Q: The target is an interleukin family protein from Neognathae: ARDPIRTLSILSYPHSLHKVKSSDRCCVTHHLFNFYIDKVFKHCKTEDSYVNRKISSIANSFLSVKRKLEQCHEQNKCMCGQESTEKFKQILVNYEGLNVTSAAIKSLGELDILLDWMEKSG

The starting binder is: MLFKEIRKLLREVMKLFEKEYKKYKREKKRLRKILKELGDSEEIRELIEHAEENEELLEDAAEISRRARERRRRRRRRQ

A: Every structure, gain, loss and neutral result here is computed rather than measured.

Q: Round one gives the binder serine in place of Leu16, glutamine in place of Glu20, phenylalanine in place of Tyr24 and serine in place of Ala61. What happens?

A: Predicted binding is essentially unchanged, so the starting binder remains the working design. Its first helix gives up contact with target Tyr50 and a hydrogen bond to target Glu47, but removing a negative charge beside target Asp48 may compensate.

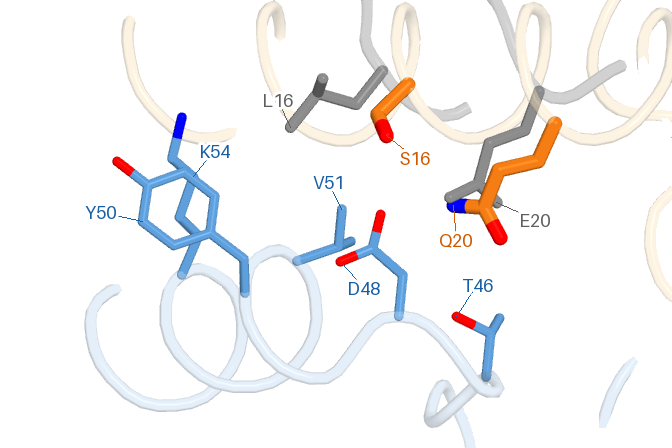
Serine in place of Leu16 and glutamine in place of Glu20 near target Asp48 and Tyr50, with old side chains gray, new ones orange and target residues blue. Here and below, any dashes link polar atoms that lie close in one sampled model; the text follows the consensus of the predictions, so the two can differ.

Q: What about arginine in place of Ile6, asparagine in place of Arg7, serine in place of Leu9 and histidine in place of Ala61?

A: Predicted binding is greatly reduced. No reliable bound arrangement emerges, so the new contacts are unknown. Binder Ile6 lies against target Phe62 and Leu115, a greasy patch that probably accommodates charge poorly.

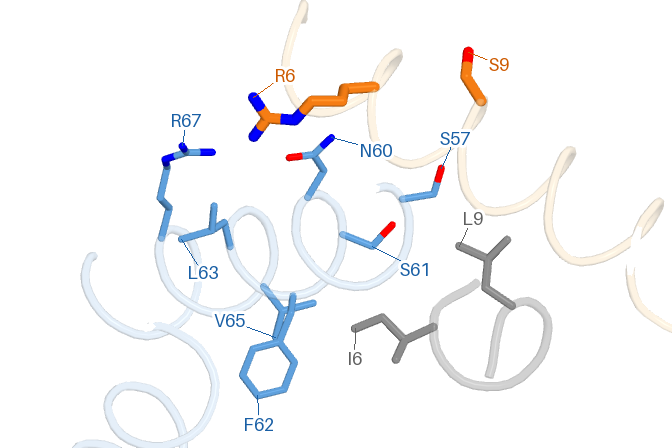
Arginine in place of Ile6 and serine in place of Leu9, overlaid on the earlier pose near target Ser57 and Phe62.

Q: And valine in place of Ile6, tyrosine in place of Phe17, glutamate in place of Tyr24 and serine in place of His50?

A: The predicted effect is strongly negative. Binder positions 24 and 50 lose their hydrogen bonds to target Glu47. The new Tyr17 bonds to the backbone of target Cys44 but leaves target Thr46 and Val51, possibly a poor trade.

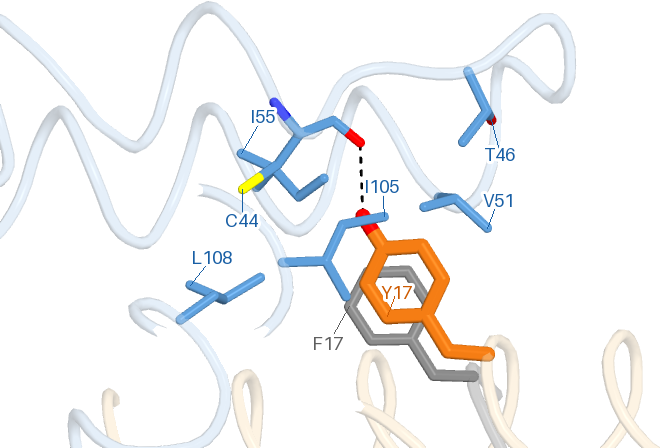
Tyrosine in place of Phe17, with target Cys44, Val51 and Ile105.

Q: Round four has leucine in place of Phe3 and phenylalanine in place of Ile64. How does it fare?

A: Predicted binding is reduced. In the binder's opening loop, Phe3 spans target Val65, Leu115, Met118 and Glu119, whereas leucine keeps only Met118. On the second helix, Phe64 adds contact with target Glu110 and Ile113, though its bulk may sit awkwardly there. Either swap could be responsible.

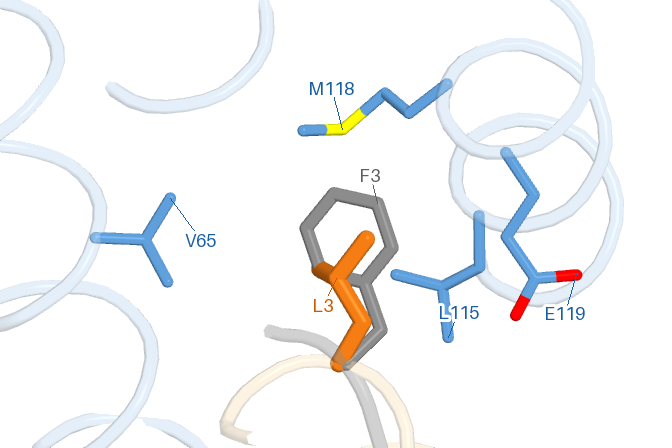
Leucine in place of Phe3, with target Val65, Leu115 and Met118.

Q: What comes of valine in place of Ile6, phenylalanine in place of Arg7, leucine in place of Glu20 and serine in place of Ala61?

A: Predicted binding is improved, and all four swaps enter the working design. Binder position 7 loses its salt bridges to target Asp112, Asp116 and Glu119, but lays a ring against Asp112 and Leu115. Binder Leu20 meets target Thr46, Asp48 and Val51 without glutamate's charge, which may relieve repulsion. No swap can be credited alone.

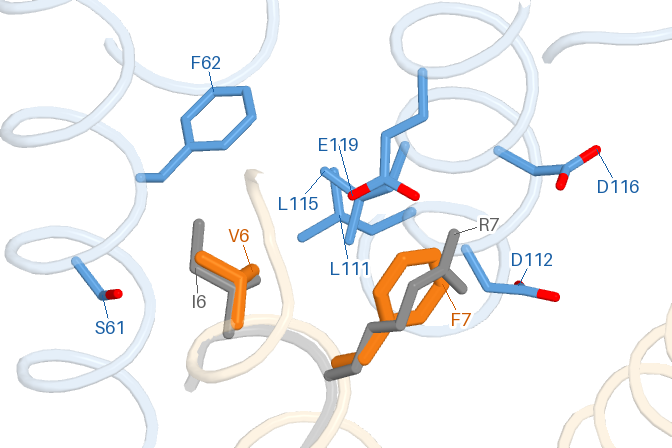
Valine in place of Ile6 and phenylalanine in place of Arg7, with target Asp112 and Leu115.

Q: What about arginine in place of Leu9 and threonine in place of Ile64?

A: The predicted effect is strongly positive, and both are carried forward. Binder Arg9 still lies along target Ser57 and Ile58 and adds a hydrogen bond to target Ser61. Binder Thr64 stays against target Gly109 while exchanging Lys106 for Glu110, where a smaller, more polar side chain may fit better. Binder Glu56 also gains a salt bridge to target Arg6.

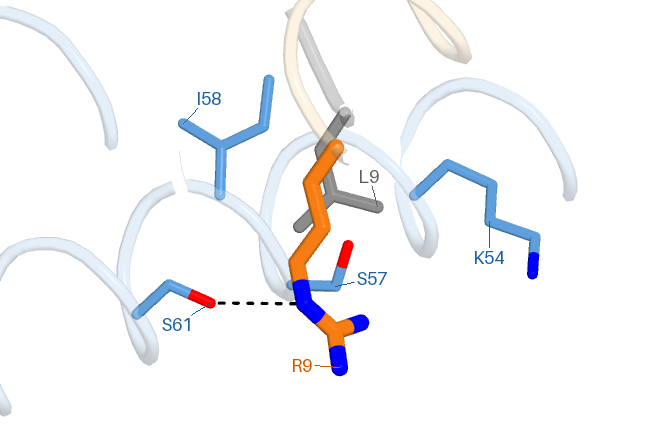
Arginine in place of Leu9, with target Ser57, Ile58 and Ser61.

Q: Round seven puts valine in place of Leu10 and proline in place of Leu16. What follows?

A: The pair is predicted to destabilize the complex severely. The shorter Val10 touches target Leu115 but no longer reaches Leu108 or Asp112, and binder Pro16 loses target Val51 and Lys54. Proline, lacking a backbone amide hydrogen, may also distort the first helix.

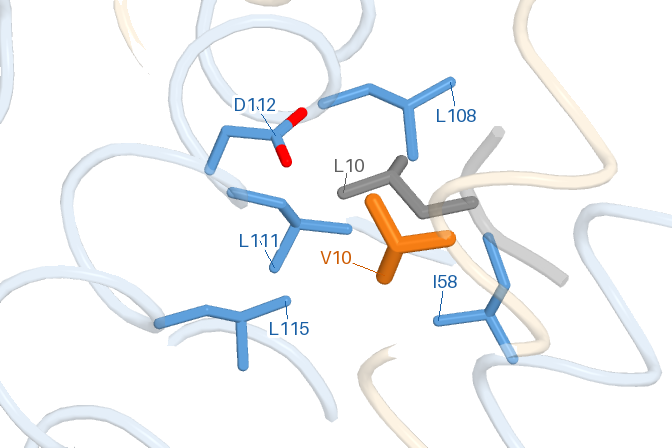
Valine in place of Leu10, with target Ile58, Leu108 and Leu111.

Q: And phenylalanine in place of Leu58, glutamine in place of Ser61, tyrosine in place of Ser65 and asparagine in place of Arg69, all on the second helix?

A: Predicted binding is reduced. In the working design, Ser61 hydrogen-bonds to the target backbone at Ile105 and Gly109, Ser65 bonds to target Gly109 and Asp112, and Arg69 pairs with that same aspartate. These links disappear, although binder Phe58 gains contact with target Thr46 and Ile105. Larger replacements for the serines may hold the helix away.

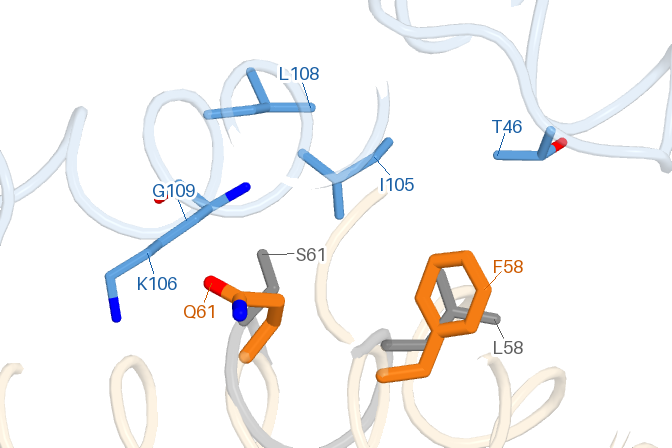
Glutamine in place of Ser61 and phenylalanine in place of Leu58, with target Thr46, Ile105 and Gly109.

Q: How about lysine in place of Arg9, tyrosine in place of Leu16, glutamate in place of Phe17 and phenylalanine in place of Leu57?

A: Predicted binding is sharply reduced. Binder Phe17 nestles among target Val51, Ile55, Ile105 and Leu108, while glutamate only grazes Ile105. Abandoning that hydrophobic patch is a likely cost. The other swapped positions keep or shift contacts, with binder Phe57 reaching target Leu98 and Lys106.

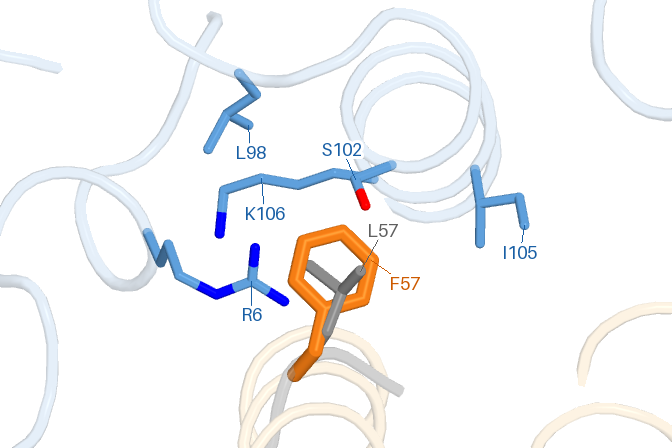
Phenylalanine in place of Leu57 near target Leu98, Ser102 and Lys106, with the old binder overlaid on the new pose.

Q: Round ten has methionine in place of Leu2 and leucine in place of Val6. What is the result?

A: The predicted effect is large and negative. Binder Leu2 rests on target Val65 and Leu69, but methionine merely brushes Leu69. Binder Leu6 keeps valine's partners and adds target Val65. These modest changes don't readily explain so large a drop.

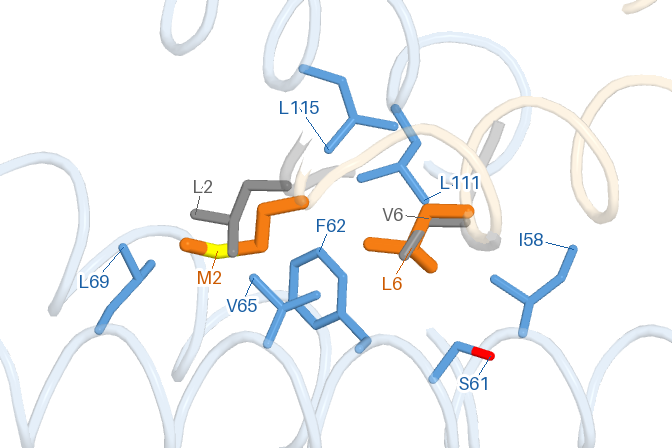
Leucine in place of Val6 and methionine in place of Leu2, with target Phe62, Val65 and Leu69.

Q: What about tyrosine in place of Ser65 and asparagine in place of Arg72?

A: Predicted binding is greatly reduced. Binder Tyr65 touches target Asp112 but lacks serine's hydrogen bonds and close approach to target Gly109. Binder Asn72 hydrogen-bonds to target Asp112 and Asp116, perhaps a weak substitute for arginine's salt bridges to Asp116 and Glu119.

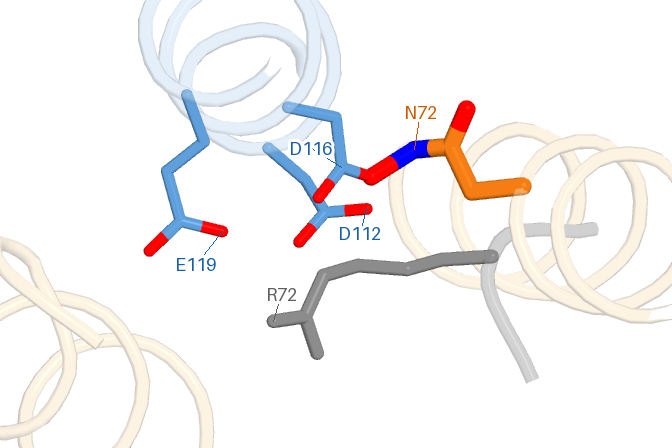
Asparagine in place of Arg72, with target Asp112, Asp116 and Glu119.

Q: And isoleucine in place of Val6, arginine in place of Phe7, glutamate in place of Leu20 and alanine in place of Ser61?

A: Predicted binding is about unchanged, so the working design stays. This reverses round five, whose advantage apparently fades once Arg9 and Thr64 are present. Binder Arg7 regains its salt bridges, possibly offsetting the lost hydrogen bonds of binder Ser61 and the negative charge returning beside target Asp48.

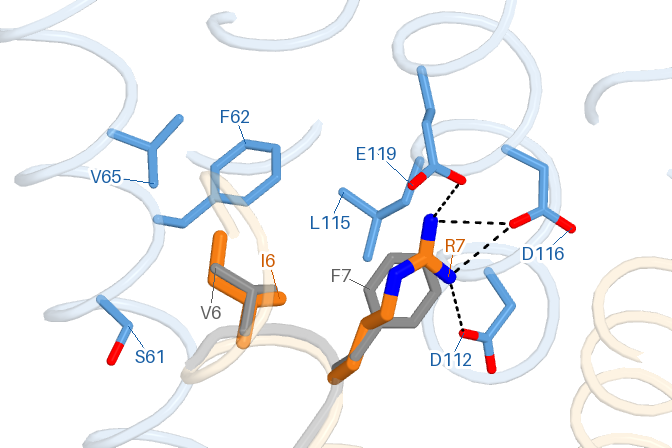
Isoleucine in place of Val6 and arginine in place of Phe7, with target Phe62, Asp112 and Asp116.

Q: Round thirteen puts asparagine in place of Ser65 and glycine in place of Arg72. What happens?

A: These swaps are predicted to destabilize the complex greatly. Neither position keeps a lasting contact, so their links to target Gly109, Asp112, Asp116 and Glu119 vanish. Flexible glycine may also loosen the helix. As in round eleven, the two positions' contributions cannot be separated.

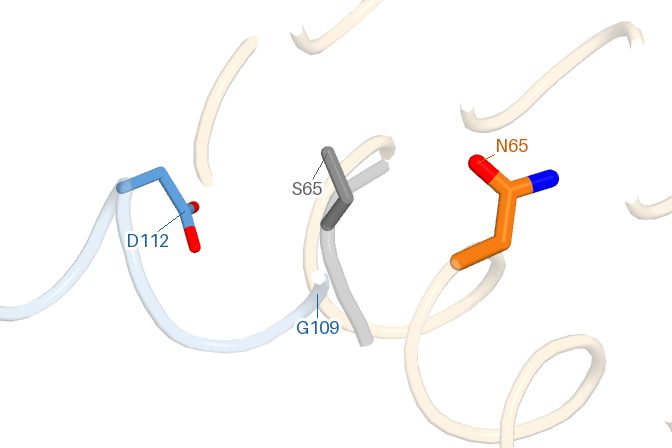
Asparagine in place of Ser65, with target Gly109 and Asp112.

Q: How about tryptophan in place of Phe3, aspartate in place of Val6, asparagine in place of Arg69 and valine in place of Arg71?

A: The predicted effect is strongly negative, and the binder cannot be placed with confidence. As in round two, a charge at binder position 6 may be incompatible with target Phe62 and Leu115. Tryptophan's bulk, or losing arginine's pairing with target Asp112, could contribute.

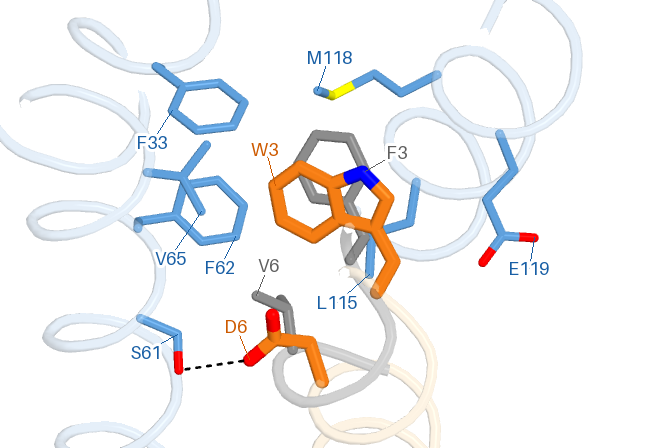
Tryptophan in place of Phe3 and aspartate in place of Val6, with target Phe33, Phe62 and Leu115.

Q: What comes of glutamine in place of Glu5, tyrosine in place of Val6, arginine in place of Ser65 and methionine in place of Ala68?

A: Predicted binding is much reduced. Binder Arg65 loses serine's hold on target Gly109 and Asp112. Binder Tyr6 and Met68 keep their predecessors' partners, and position 5 hardly participates. However, binder Leu2 leaves target Val65 and Leu69, perhaps displaced by the large tyrosine.

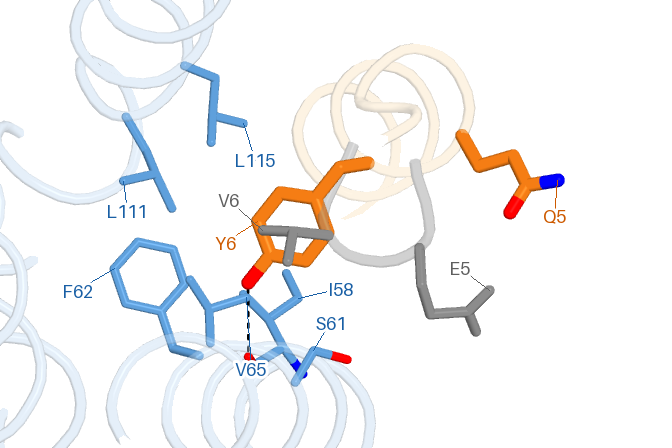
Tyrosine in place of Val6 and glutamine in place of Glu5, with target Ser61, Phe62 and Leu115.

Q: And glutamate in place of Arg9 with alanine in place of Ser61?

A: The predicted effect is roughly neutral, and neither is kept. Binder Glu9 still lies along target Ser57 and Ile58 and hydrogen-bonds to target Ser57 and Ser61, suggesting that either charge can serve. Binder Ala61 stays against target Ile105, so serine's hydrogen bonds there look dispensable.

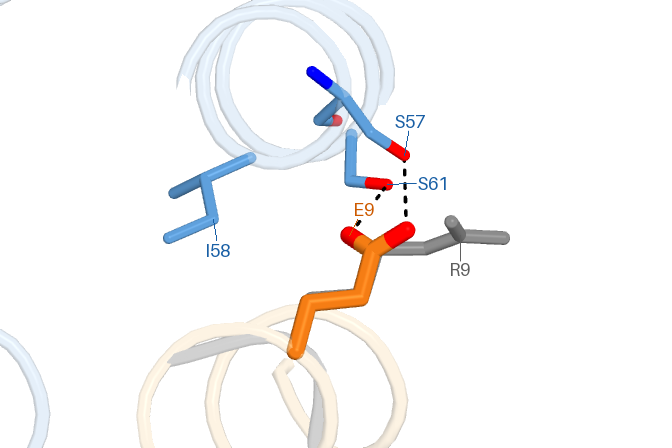
Glutamate in place of Arg9, with target Ser57, Ile58 and Ser61.

Q: Round seventeen has threonine in place of Leu10, isoleucine in place of Thr64, and lysine in place of both Ser65 and Ala68. How does it fare?

A: Predicted binding is heavily reduced. Binder Thr10 loses target Ile58, Leu108 and Asp112, while binder Lys65 only skims Asp112. Binder Ile64 keeps threonine's partners. The looser fit probably outweighs a new salt bridge from binder Lys68 to target Asp112.

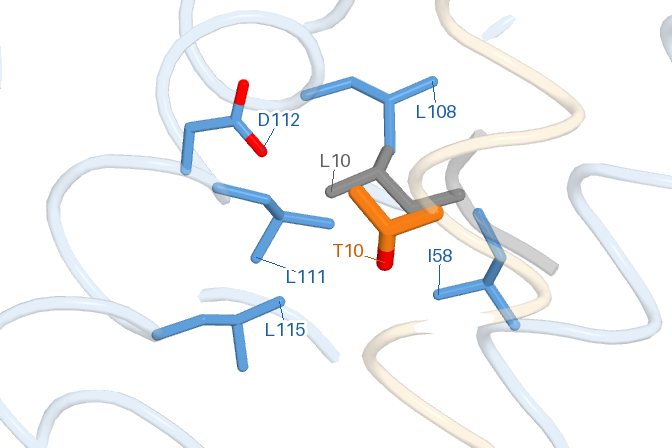
Threonine in place of Leu10, with target Ile58, Leu108 and Leu111.

Q: What about leucine in place of Phe3, isoleucine in place of Val6, glutamate in place of Arg9 and aspartate in place of Ser41?

A: Predicted binding is essentially unchanged, and the working design stands. Binder Leu3 retains only target Leu115 and Met118, but binder Ile6 picks up target Val65. Binder Glu9 again bonds to the target serines, and binder Asp41 sits in a loop without steady contact. Leucine is thus tolerable here, hinting that Phe64 contributes to round four's loss.

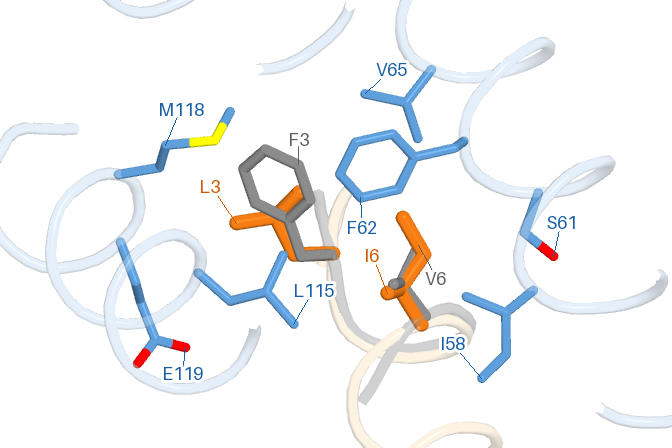
Isoleucine in place of Val6 and leucine in place of Phe3, with target Val65, Leu115 and Met118.

Q: And methionine in place of Leu2, leucine in place of Val6, serine in place of Arg9 and lysine in place of Arg69?

A: The predicted effect is strongly negative. Binder Met2 leaves target Val65 and Leu69, Ser9 lacks the hydrogen bond to target Ser61, and Lys69 misses the salt bridge to target Asp112. The first two swaps already produce a large loss in round ten, so the cost of the others is unclear.

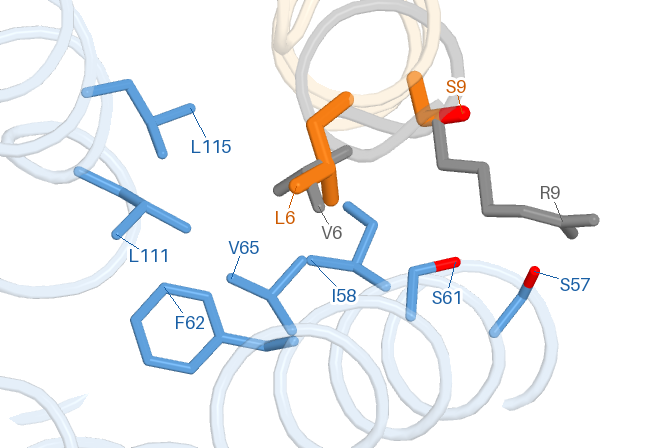
Leucine in place of Val6 and serine in place of Arg9, with target Ile58, Ser61 and Leu115.

Q: Which design comes out best overall?

A: The working design from round six, whose predicted binding is greatly improved over the start, with a confidently modelled interface. It carries Val6, Phe7, Arg9, Leu20, Ser61 and Thr64: MLFKEVFKRLREVMKLFEKLYKKYKREKKRLRKILKELGDSEEIRELIEHAEENEELLEDSAETSRRARERRRRRRRRQ

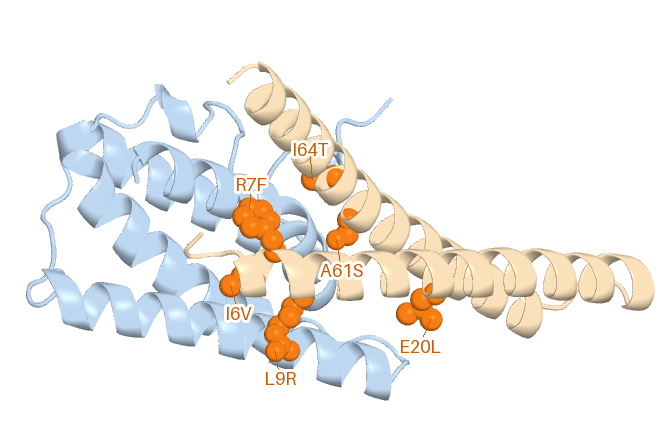
The whole final complex, with the target pale blue, the binder pale orange and side chains that differ from the start as orange spheres.

Q: What does this target want from a binder?

A: The predictions favor a hydrophobic face on the opening loop and first helix. Binder Leu2 and Phe3 cover the area around target Val65, valine or isoleucine at position 6 meets target Phe62 and Leu115, and binder Leu10 and Phe17 cover target Ile58, Ile105 and Leu108. Position 9 suits a long polar side chain of either charge that reaches target Ser61, while positions 7 and 20 appear more permissive.

On the second helix, they favor small residues near target Gly109: serine or alanine at 61, threonine at 64 and serine at 65. Beyond these, binder Arg69 and Arg72 complement the target's acidic Asp112, Asp116 and Glu119.

Because swaps always come in groups, rules for single positions remain inferences. The predictions disfavor designs with charge or a large ring at 6, methionine at 2 paired with leucine at 6, shorter side chains at 10, proline at 16, polar groups at 17, anything larger than serine at 65, or loss of the arginines at 69 and 72.